User: The target is a DUF2007 domain-containing protein from Maricaulaceae.

Target sequence: MIEVLATNDPVKLSFAQAVLKEAGIEAVTLDEQTASTFGGALPWIKRRILVREQDRDRAKALLAEALKDDQET

Starting antibody Fv, with heavy (HC) and light (LC) chains each numbered sequentially: VH: EVQLVESGGGLVQPGGSLRLSCAASGYTIGSNFRHWVRQAPGKGLEWVGYNLINLDLTNYNEKFKGRFTISSDKSKNTAYLQMNSLRAEDTAVYYCSRLNYHKGLDYWGQGTLVTVSS VL: DIQMTQSPSSLSASVGDRVTITCRASQAINSALAWYQQKPGKAPKLLIYSASTLHTGVPSRFSGSGSGTDFTLTISSLQPEDFATYYCQEAITLRLTFGQGTKVEIK

Backbone model:
């Protein structure tokens, strides 16, 4: 399993998971629960999405496109 | 400024076909999801489908049972909704909208009316 | 699929009233909820995203709250231009689901 995204942003995480699901890519999310356990925010906590090695390049390409902010051209 | 303009609506008989267009300006279609959403007269909003053009990712509401096809032409900055085997219940205003992953549907076209009637 | 249930389906209120509309998701959606305003003959407009963040240009009398499954849109002092239908929409999936809408009518 290879990491394709690491983020503190729960909206980005949820959207990335939805994109991979819609593309039929199996993904596992590793969550750090440290902030909820201690009752405070830990700014270094990251959630990571991992995919199979054979899906790495496709998953990275999908997420790079899907997570682009809107840009005026 | 970002604009979406739908066209191609009109009156069609049951069993007929119609292609709707969504012309974009103020941004390049490719990296944002284009969603089609419809609204029957006096009813709520119903999701039809989307595509993400640069990666050829397209999905549909199962309700339409393969009757609708979403495509695009990057050279014309335009997305399309091909509707086949139309039924009276497909009568609606059809909107295209752009999904921003952290804001939702931030830009909508004005809509185009499709009327399916004998 | 996620089901979005709005309440009430319609309401009548006077200018200056505080109006509250609720939206419930059939499963947790964190704060991934948007609210739209639609006036007759017009496309919907984004009001609020991420449950509580006002979209650019939205008057401060609009506010959103909630997380998980239960969400609220509040208009603190209803104005004549707020006569419209309001929709909630889950923003956690790509298969968008809208609430059935709440029509706000002025007495």
């Amino acid at each position: 399993m290879i990491e394709v995204l690491a983020t503190n942003d729960p909206v980005k995480l949820s959207f990335a998971q939805a994109v991979l699901k819609e593309a039929g890519i199996e993904a596992v999310t590793l969550d750090e629960q440290t902030a909820s356990t201690f009752g405070g925010a830990l700014p270094w906590i990251k959630r990571r999405i991992l995919v199979r090695e054979q899906d790495r390049d496709r998953a990275k390409a999908l997420l790079a496109e899907a997570l682009k902010d809107d840009q005026e051209t | 400024e970002v604009q979406l303009v739908e066209s191609g609506g009109g009156l069609v008989q049951p069993g007929g076909s119609l292609r709707l267009s969504c012309a974009a300006s103020g941004y390049t279609i490719g990296s944002n999801f284009r969603h089609w959403v419809r609204q029957a007269p006096g009813k709520g909003l119903e999701w039809v489908g989307y595509n993400l053009i640069n990666l050829d990712l397209t999905n549909y509401n199962e309700k339409f049972k393969g009757r609708f096809t979403i495509s695009s032409d990057k050279s014309k900055n335009t997305a399309y909704l091909q509707m086949n085997s139309l039924r009276a219940e497909d009568t609606a205003v059809y909107y295209c909208s752009r999904l921003n992953y952290h804001k939702g549907l931030d830009y909508w076209g004005q809509g185009t009316l499709v009327t399916v009637s004998s | 699929d996620i089901q979005m249930t709005q309440s009430p389906s319609s309401l009548s209120a006077s200018v200056g009233d505080r109006v509250t509309i609720t939206c419930r998701a059939s499963q947790a959606i964190n704060s991934a909820l948007a609210w739209y305003q639609q006036k007759p003959g017009k496309a919907p407009k984004l009001l609020i995203y991420s449950a509580s963040t006002l979209h650019t240009g939205v008057p401060s009398r609009f506010s959103g709250s909630g997380s998980g499954t239960d969400f609220t849109l509040t208009i603190s002092s209803l104005q004549p231009e707020d006569f419209a239908t309001y929709y909630c929409q889950e923003a956690i999936t790509l298969r968008l689901t809208f609430g059935q809408g709440t029509k706000v009518e002025i007495k």

Model: Every structure and outcome here is a computational prediction, with no lab measurement behind it.

User: The first variant combines HC N32D and F33S in CDR-H1 with HC N59T in CDR-H2. What happens?

Model: In the parent, the best design so far, HC N32 grazes target K68 and D70, F33 rests against target F15 and A66, and N59 hydrogen-bonds to target E22. With the replacements, predicted binding is weaker, so the parent stays. HC T59 keeps the bond, but S33 loses its contacts and D32 brushes the like-charged target D70. Removing the ring is a plausible cause, though it is not isolated.

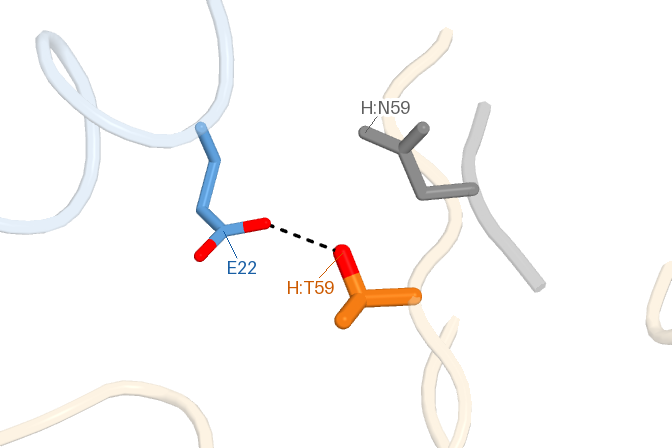
HC N59T beside target E22, with the old side chain gray, the new one orange and target residues blue. The close-ups each come from a single predicted structure, whose polar contacts are dashed; some don't hold up in repeat predictions, and the text doesn't count them.

User: HC Y50 in CDR-H2 hydrogen-bonds to target E22, while HC Y107 in CDR-H3 skims target D70 and E72. What about Y50I with Y107L?

Model: The pair is predicted to be neutral and is not kept. HC I50 hardly reaches target E22, and L107 has no lasting contact. The hydrogen bond seems dispensable, perhaps because HC N59 and LC R95 also engage that glutamate.

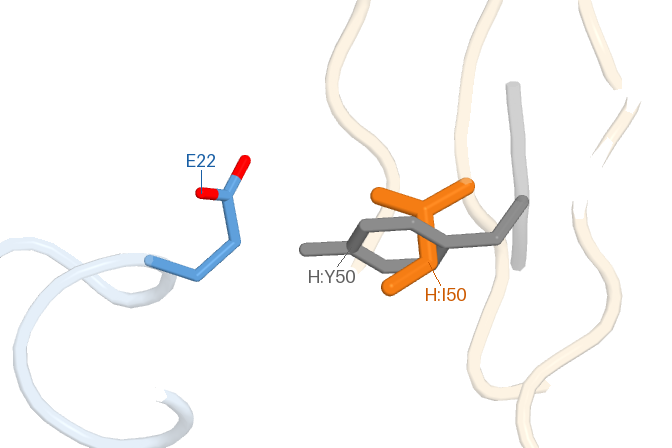
HC Y50I with target E22.

User: In CDR-H3, HC L99 touches target F15, and HC Y101 lies against target K12, F15 and L67. How do L99I and Y101E fare?

Model: Together they are predicted to be deleterious and are dropped. HC I99 only grazes target F15, while E101 keeps L67 but sits near the negative D69. Lost hydrophobic contact and charge repulsion probably outweigh the new contacts HC H102 makes with target D9, V11 and K12.

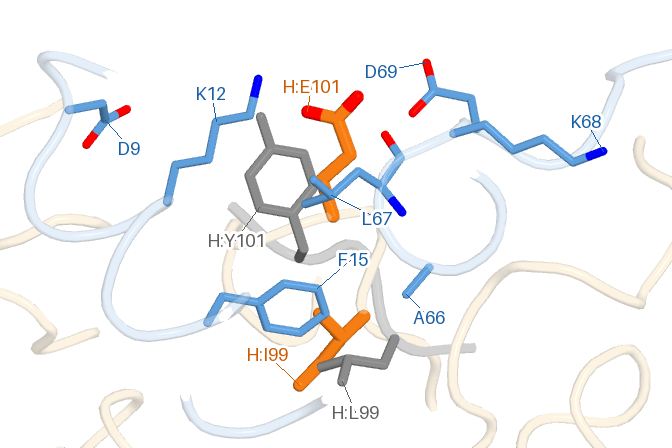
HC Y101E and L99I among target D9, K12, F15, L67 and D69.

User: And HC Y50Q with L99K, at the positions touching target E22 and F15 respectively?

Model: Predicted binding is about the same, and the parent stands. HC Q50 loses target E22 and K99 scarcely meets F15, while LC T93 gains target A18. Neither original side chain looks essential.

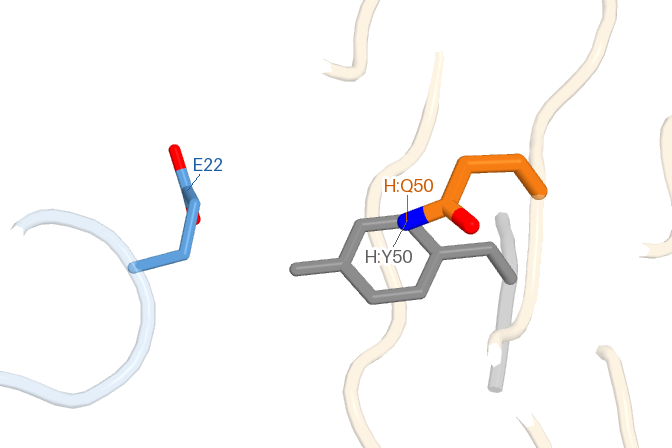
HC Y50Q with target E22.

User: LC L94 in CDR-L3 sits against target F15, V19 and E22. What does L94I do?

Model: It is predicted to be harmless, but is not adopted. Isoleucine holds those contacts and adds target A18, so this helical face appears to accept either hydrophobic shape.

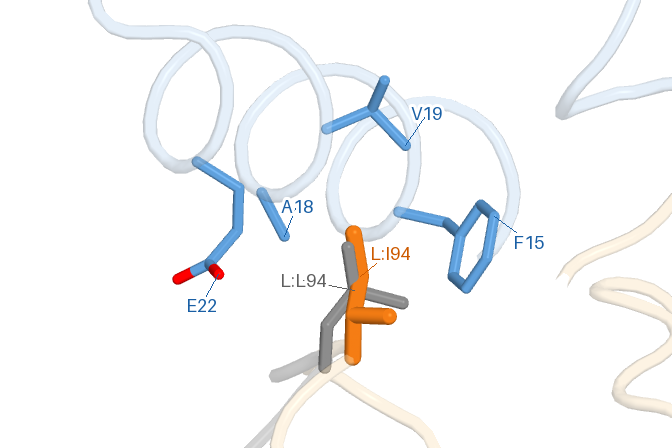
LC L94I against target F15, A18, V19 and E22.

User: HC T28 in CDR-H1 has no consistent target contact. What about T28I?

Model: The prediction shows no real change, so threonine stays. Isoleucine reaches target T73, but that chain end may be too mobile to offer much.

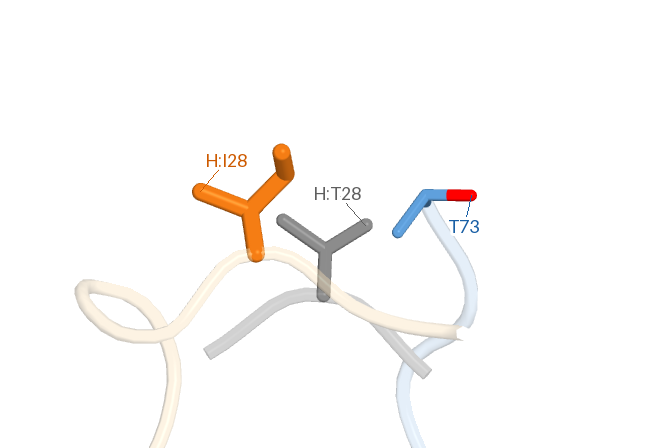
HC T28I with target T73.

User: LC N30 in CDR-L1 just brushes target S14. How does N30F do?

Model: Predicted binding is stronger, and this variant becomes the parent. The ring settles against target P10 and V11 at the start of a helix, probably covering nonpolar surface that asparagine leaves exposed. The gain comes even though HC N54 loses its hydrogen bond to target E65.

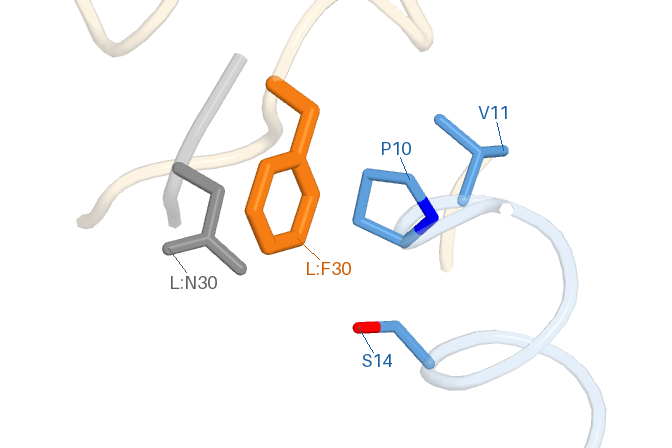
LC N30F with target P10, V11 and S14.

User: What about HC N59R, HC Y101L and, in CDR-L3, LC T93F?

Model: HC N59 hydrogen-bonds to target E22, HC Y101 covers target K12, F15 and L67, and LC T93 lightly meets target F15 and A18. The combination is predicted to be harmful and is discarded. HC R59 gains a salt bridge to target E22, but HC L101 retains only F15, and LC F93 merely skims A18. LC F30 also loses target V11. Removing the ring at HC 101 may be responsible, but the effects are entangled.

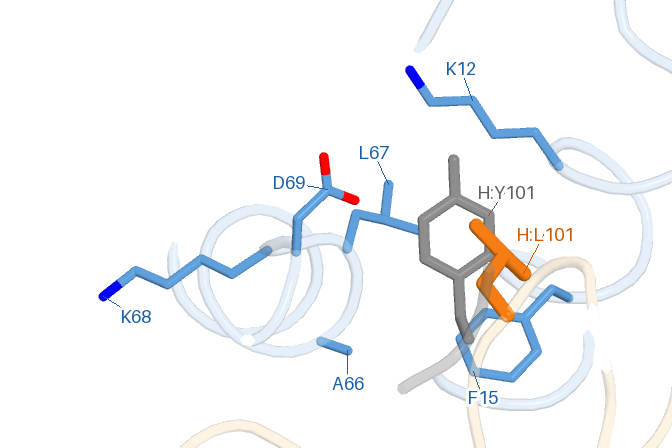
HC Y101L with target K12, F15, L67 and nearby residues.

User: In this parent, HC N32 makes no stable contact. What follows from N32Y?

Model: The replacement is predicted to be neutral and is left out. Tyrosine only grazes target K68 and D70, apparently finding nowhere to bury its ring.

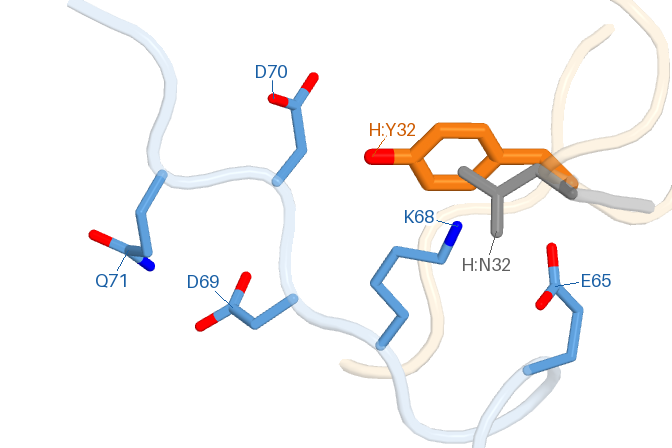
HC N32Y near target K68, D70 and their neighbours.

User: HC Y101 touches target K12, F15 and L67, and its neighbour H102 now has no steady partner. What about Y101F with H102R?

Model: This pair is predicted to be beneficial, and both enter the parent. HC F101 keeps the old contacts and adds target V11 and D70, while HC R102 forms salt bridges with target D9 and D70. A less polar ring and a positive charge both plausibly suit this mixed surface, though their shares are not separated here.

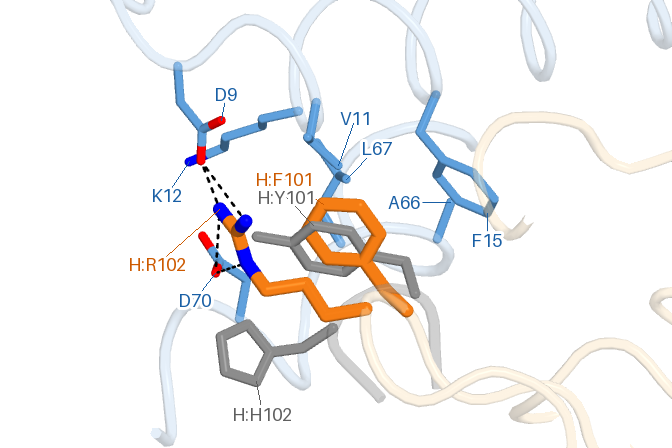
HC Y101F and H102R among target D9, V11, K12, F15, L67 and D70.

User: HC I29 in CDR-H1 and HC K103 in CDR-H3 lack firm contacts, and LC A91 in CDR-L3 skims target F15. How do HC I29L, HC K103R and LC A91T fare?

Model: Predicted binding is stronger, and all three are carried forward. HC R103 forms salt bridges with target D69 and D70, whereas HC L29 and LC T91 only brush target D70 and F15 respectively. The CDR-H1 backbone trades a hydrogen bond to target K68 for bonds to E65 and D70. Arginine's broad charged group may suit the acidic loop, but no replacement can be credited alone.

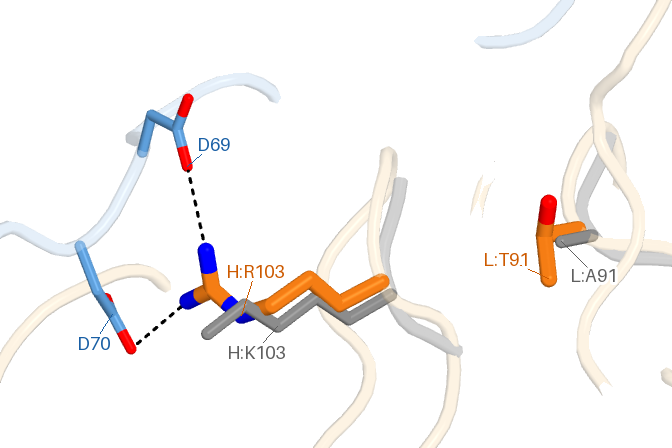
HC K103R and LC A91T, with target D69 and D70.

User: The backbone of HC N32 now hydrogen-bonds to target E65, and HC L99 still touches target F15. What about N32Y with L99F?

Model: Predicted binding holds level, so neither is kept. HC Y32 loses that bond and grazes target D70, while F99 meets F15 as leucine does. Extra bulk seems to add little at these positions.

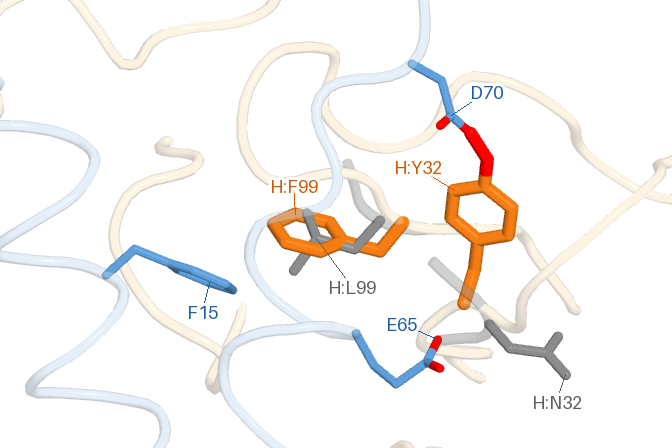
HC N32Y and L99F with target F15, E65 and D70.

User: HC R98, at the base of CDR-H3, forms a salt bridge with target D70. What does R98L do?

Model: It is predicted to be harmless, though the parent keeps arginine. Leucine makes no lasting target contact. The bridge may be redundant, since HC R103 also pairs with target D70.

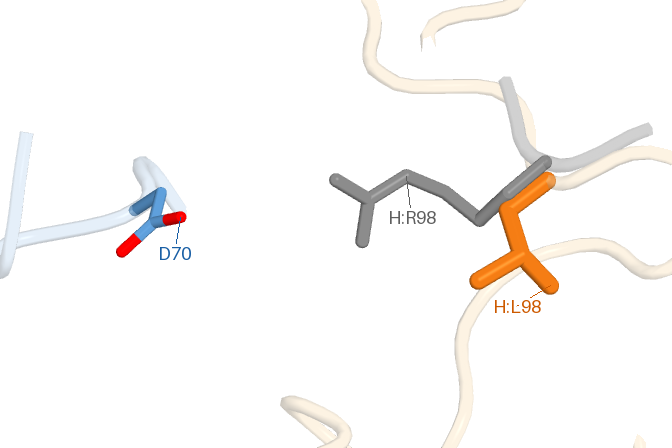
HC R98L with target D70.

User: LC F30 rests on target P10 and V11. And F30Y?

Model: Predicted binding is essentially unchanged, and phenylalanine remains. Tyrosine covers the same residues, suggesting that the ring matters and the hydroxyl is simply tolerated.

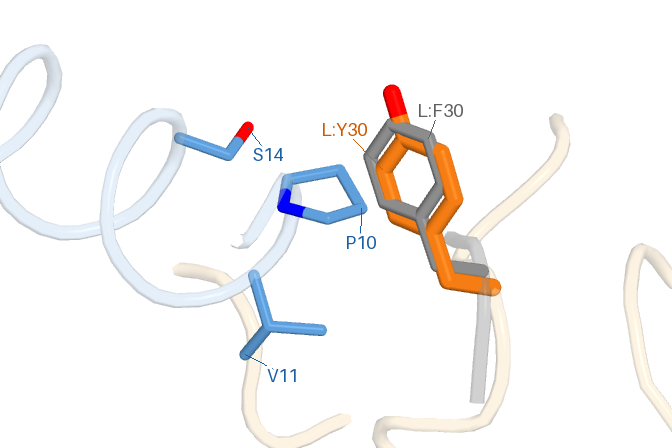
LC F30Y with target P10, V11 and S14.

User: HC F101 lies against target K12, F15 and L67. How about F101I?

Model: This replacement is predicted to be deleterious and is rejected. Isoleucine keeps target K12 and F15 but loses L67, and HC R103 loses its bridge to target D69. A ring probably spans this patch better, consistent with the weaker predictions for the variants carrying glutamate or leucine here.

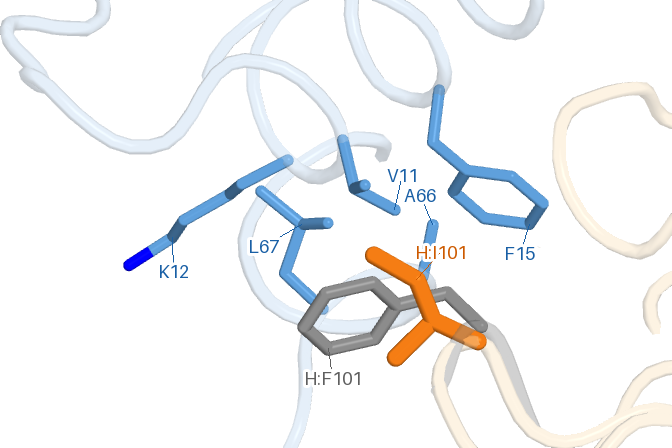
HC F101I with target V11, K12, F15, A66 and L67.

User: HC R102 now pairs with target D9 and sits near the positive target K12. What happens with the reversion R102H?

Model: The predicted effect is neutral, and arginine stays. Histidine has no steady contact, so losing the bridge may be offset by relieving repulsion. This hints that HC Y101F drives the earlier paired gain, although the parent has since changed.

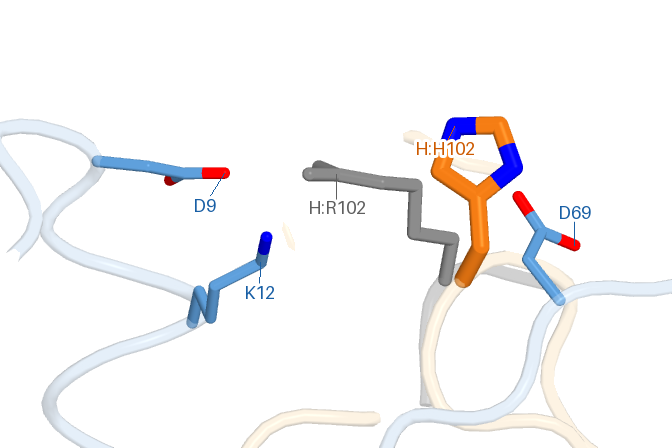
HC R102H near target D9, K12 and D69.

User: LC T93 lightly touches target F15 and A18. What about T93D?

Model: It makes no appreciable difference to predicted binding and is not retained. Aspartate touches the same residues just as lightly, so its charge probably stays exposed to solvent.

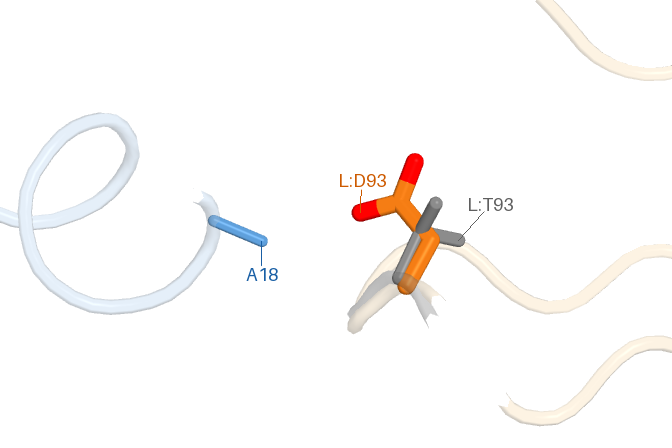
LC T93D with target A18.

User: HC L29 grazes target D70. How does L29Q fare?

Model: Predicted binding is much the same, leaving the parent in place. Glutamine skims target K68 and D70, which suggests that leucine itself is not needed here.

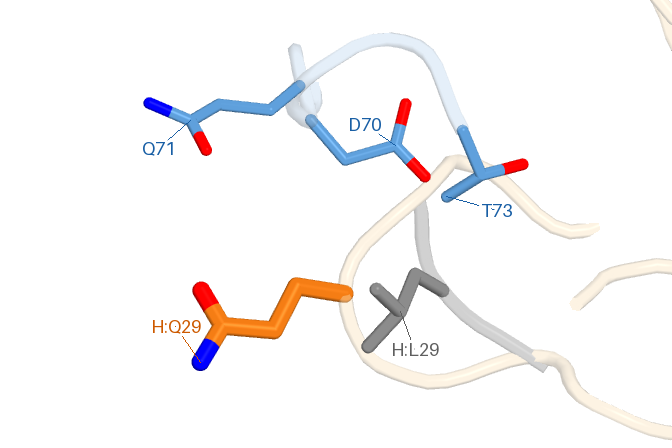
HC L29Q near target D70, Q71 and T73.

User: Which design is best overall?

Model: It carries HC I29L, Y101F, H102R and K103R with LC N30F and A91T. Its predicted binding is far stronger than the starting design's, though the modelled interface is only moderately confident.

Final sequence: VH: EVQLVESGGGLVQPGGSLRLSCAASGYTLGSNFRHWVRQAPGKGLEWVGYNLINLDLTNYNEKFKGRFTISSDKSKNTAYLQMNSLRAEDTAVYYCSRLNFRRGLDYWGQGTLVTVSS VL: DIQMTQSPSSLSASVGDRVTITCRASQAIFSALAWYQQKPGKAPKLLIYSASTLHTGVPSRFSGSGSGTDFTLTISSLQPEDFATYYCQETITLRLTFGQGTKVEIK

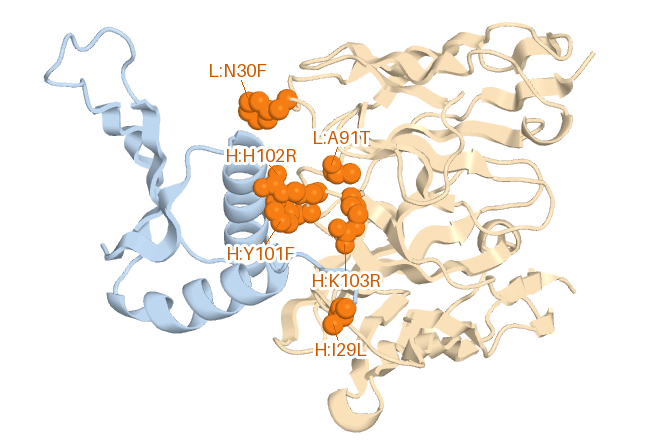
The whole final complex, with the target pale blue, the binder pale orange and side chains that differ from the start as orange spheres.

User: What does this target want from a binder?

Model: The predictions most clearly favor aromatic rings at HC 101, spanning target K12, F15 and L67, and at LC 30, where phenylalanine or tyrosine covers target P10 and V11. HC F33, against target F15 and A66, also looks worth keeping, though it is only replaced in combination. Leucine or isoleucine suits LC 94, beside target F15 and V19.

Around that core, the predictions appear to favor arginine at HC 103, facing target D69 and D70, although its effect is not isolated. HC N59 and LC R95 supply polar partners for target E22. The polar contacts of HC Y50, R98 and R102 each seem expendable, and added bulk at HC 28, 32 or 99 brings no predicted gain. The changes to avoid are an aliphatic side chain in place of the ring at HC 101 and, more tentatively, a small residue at HC 33 or new negative charge beside target D69 and D70.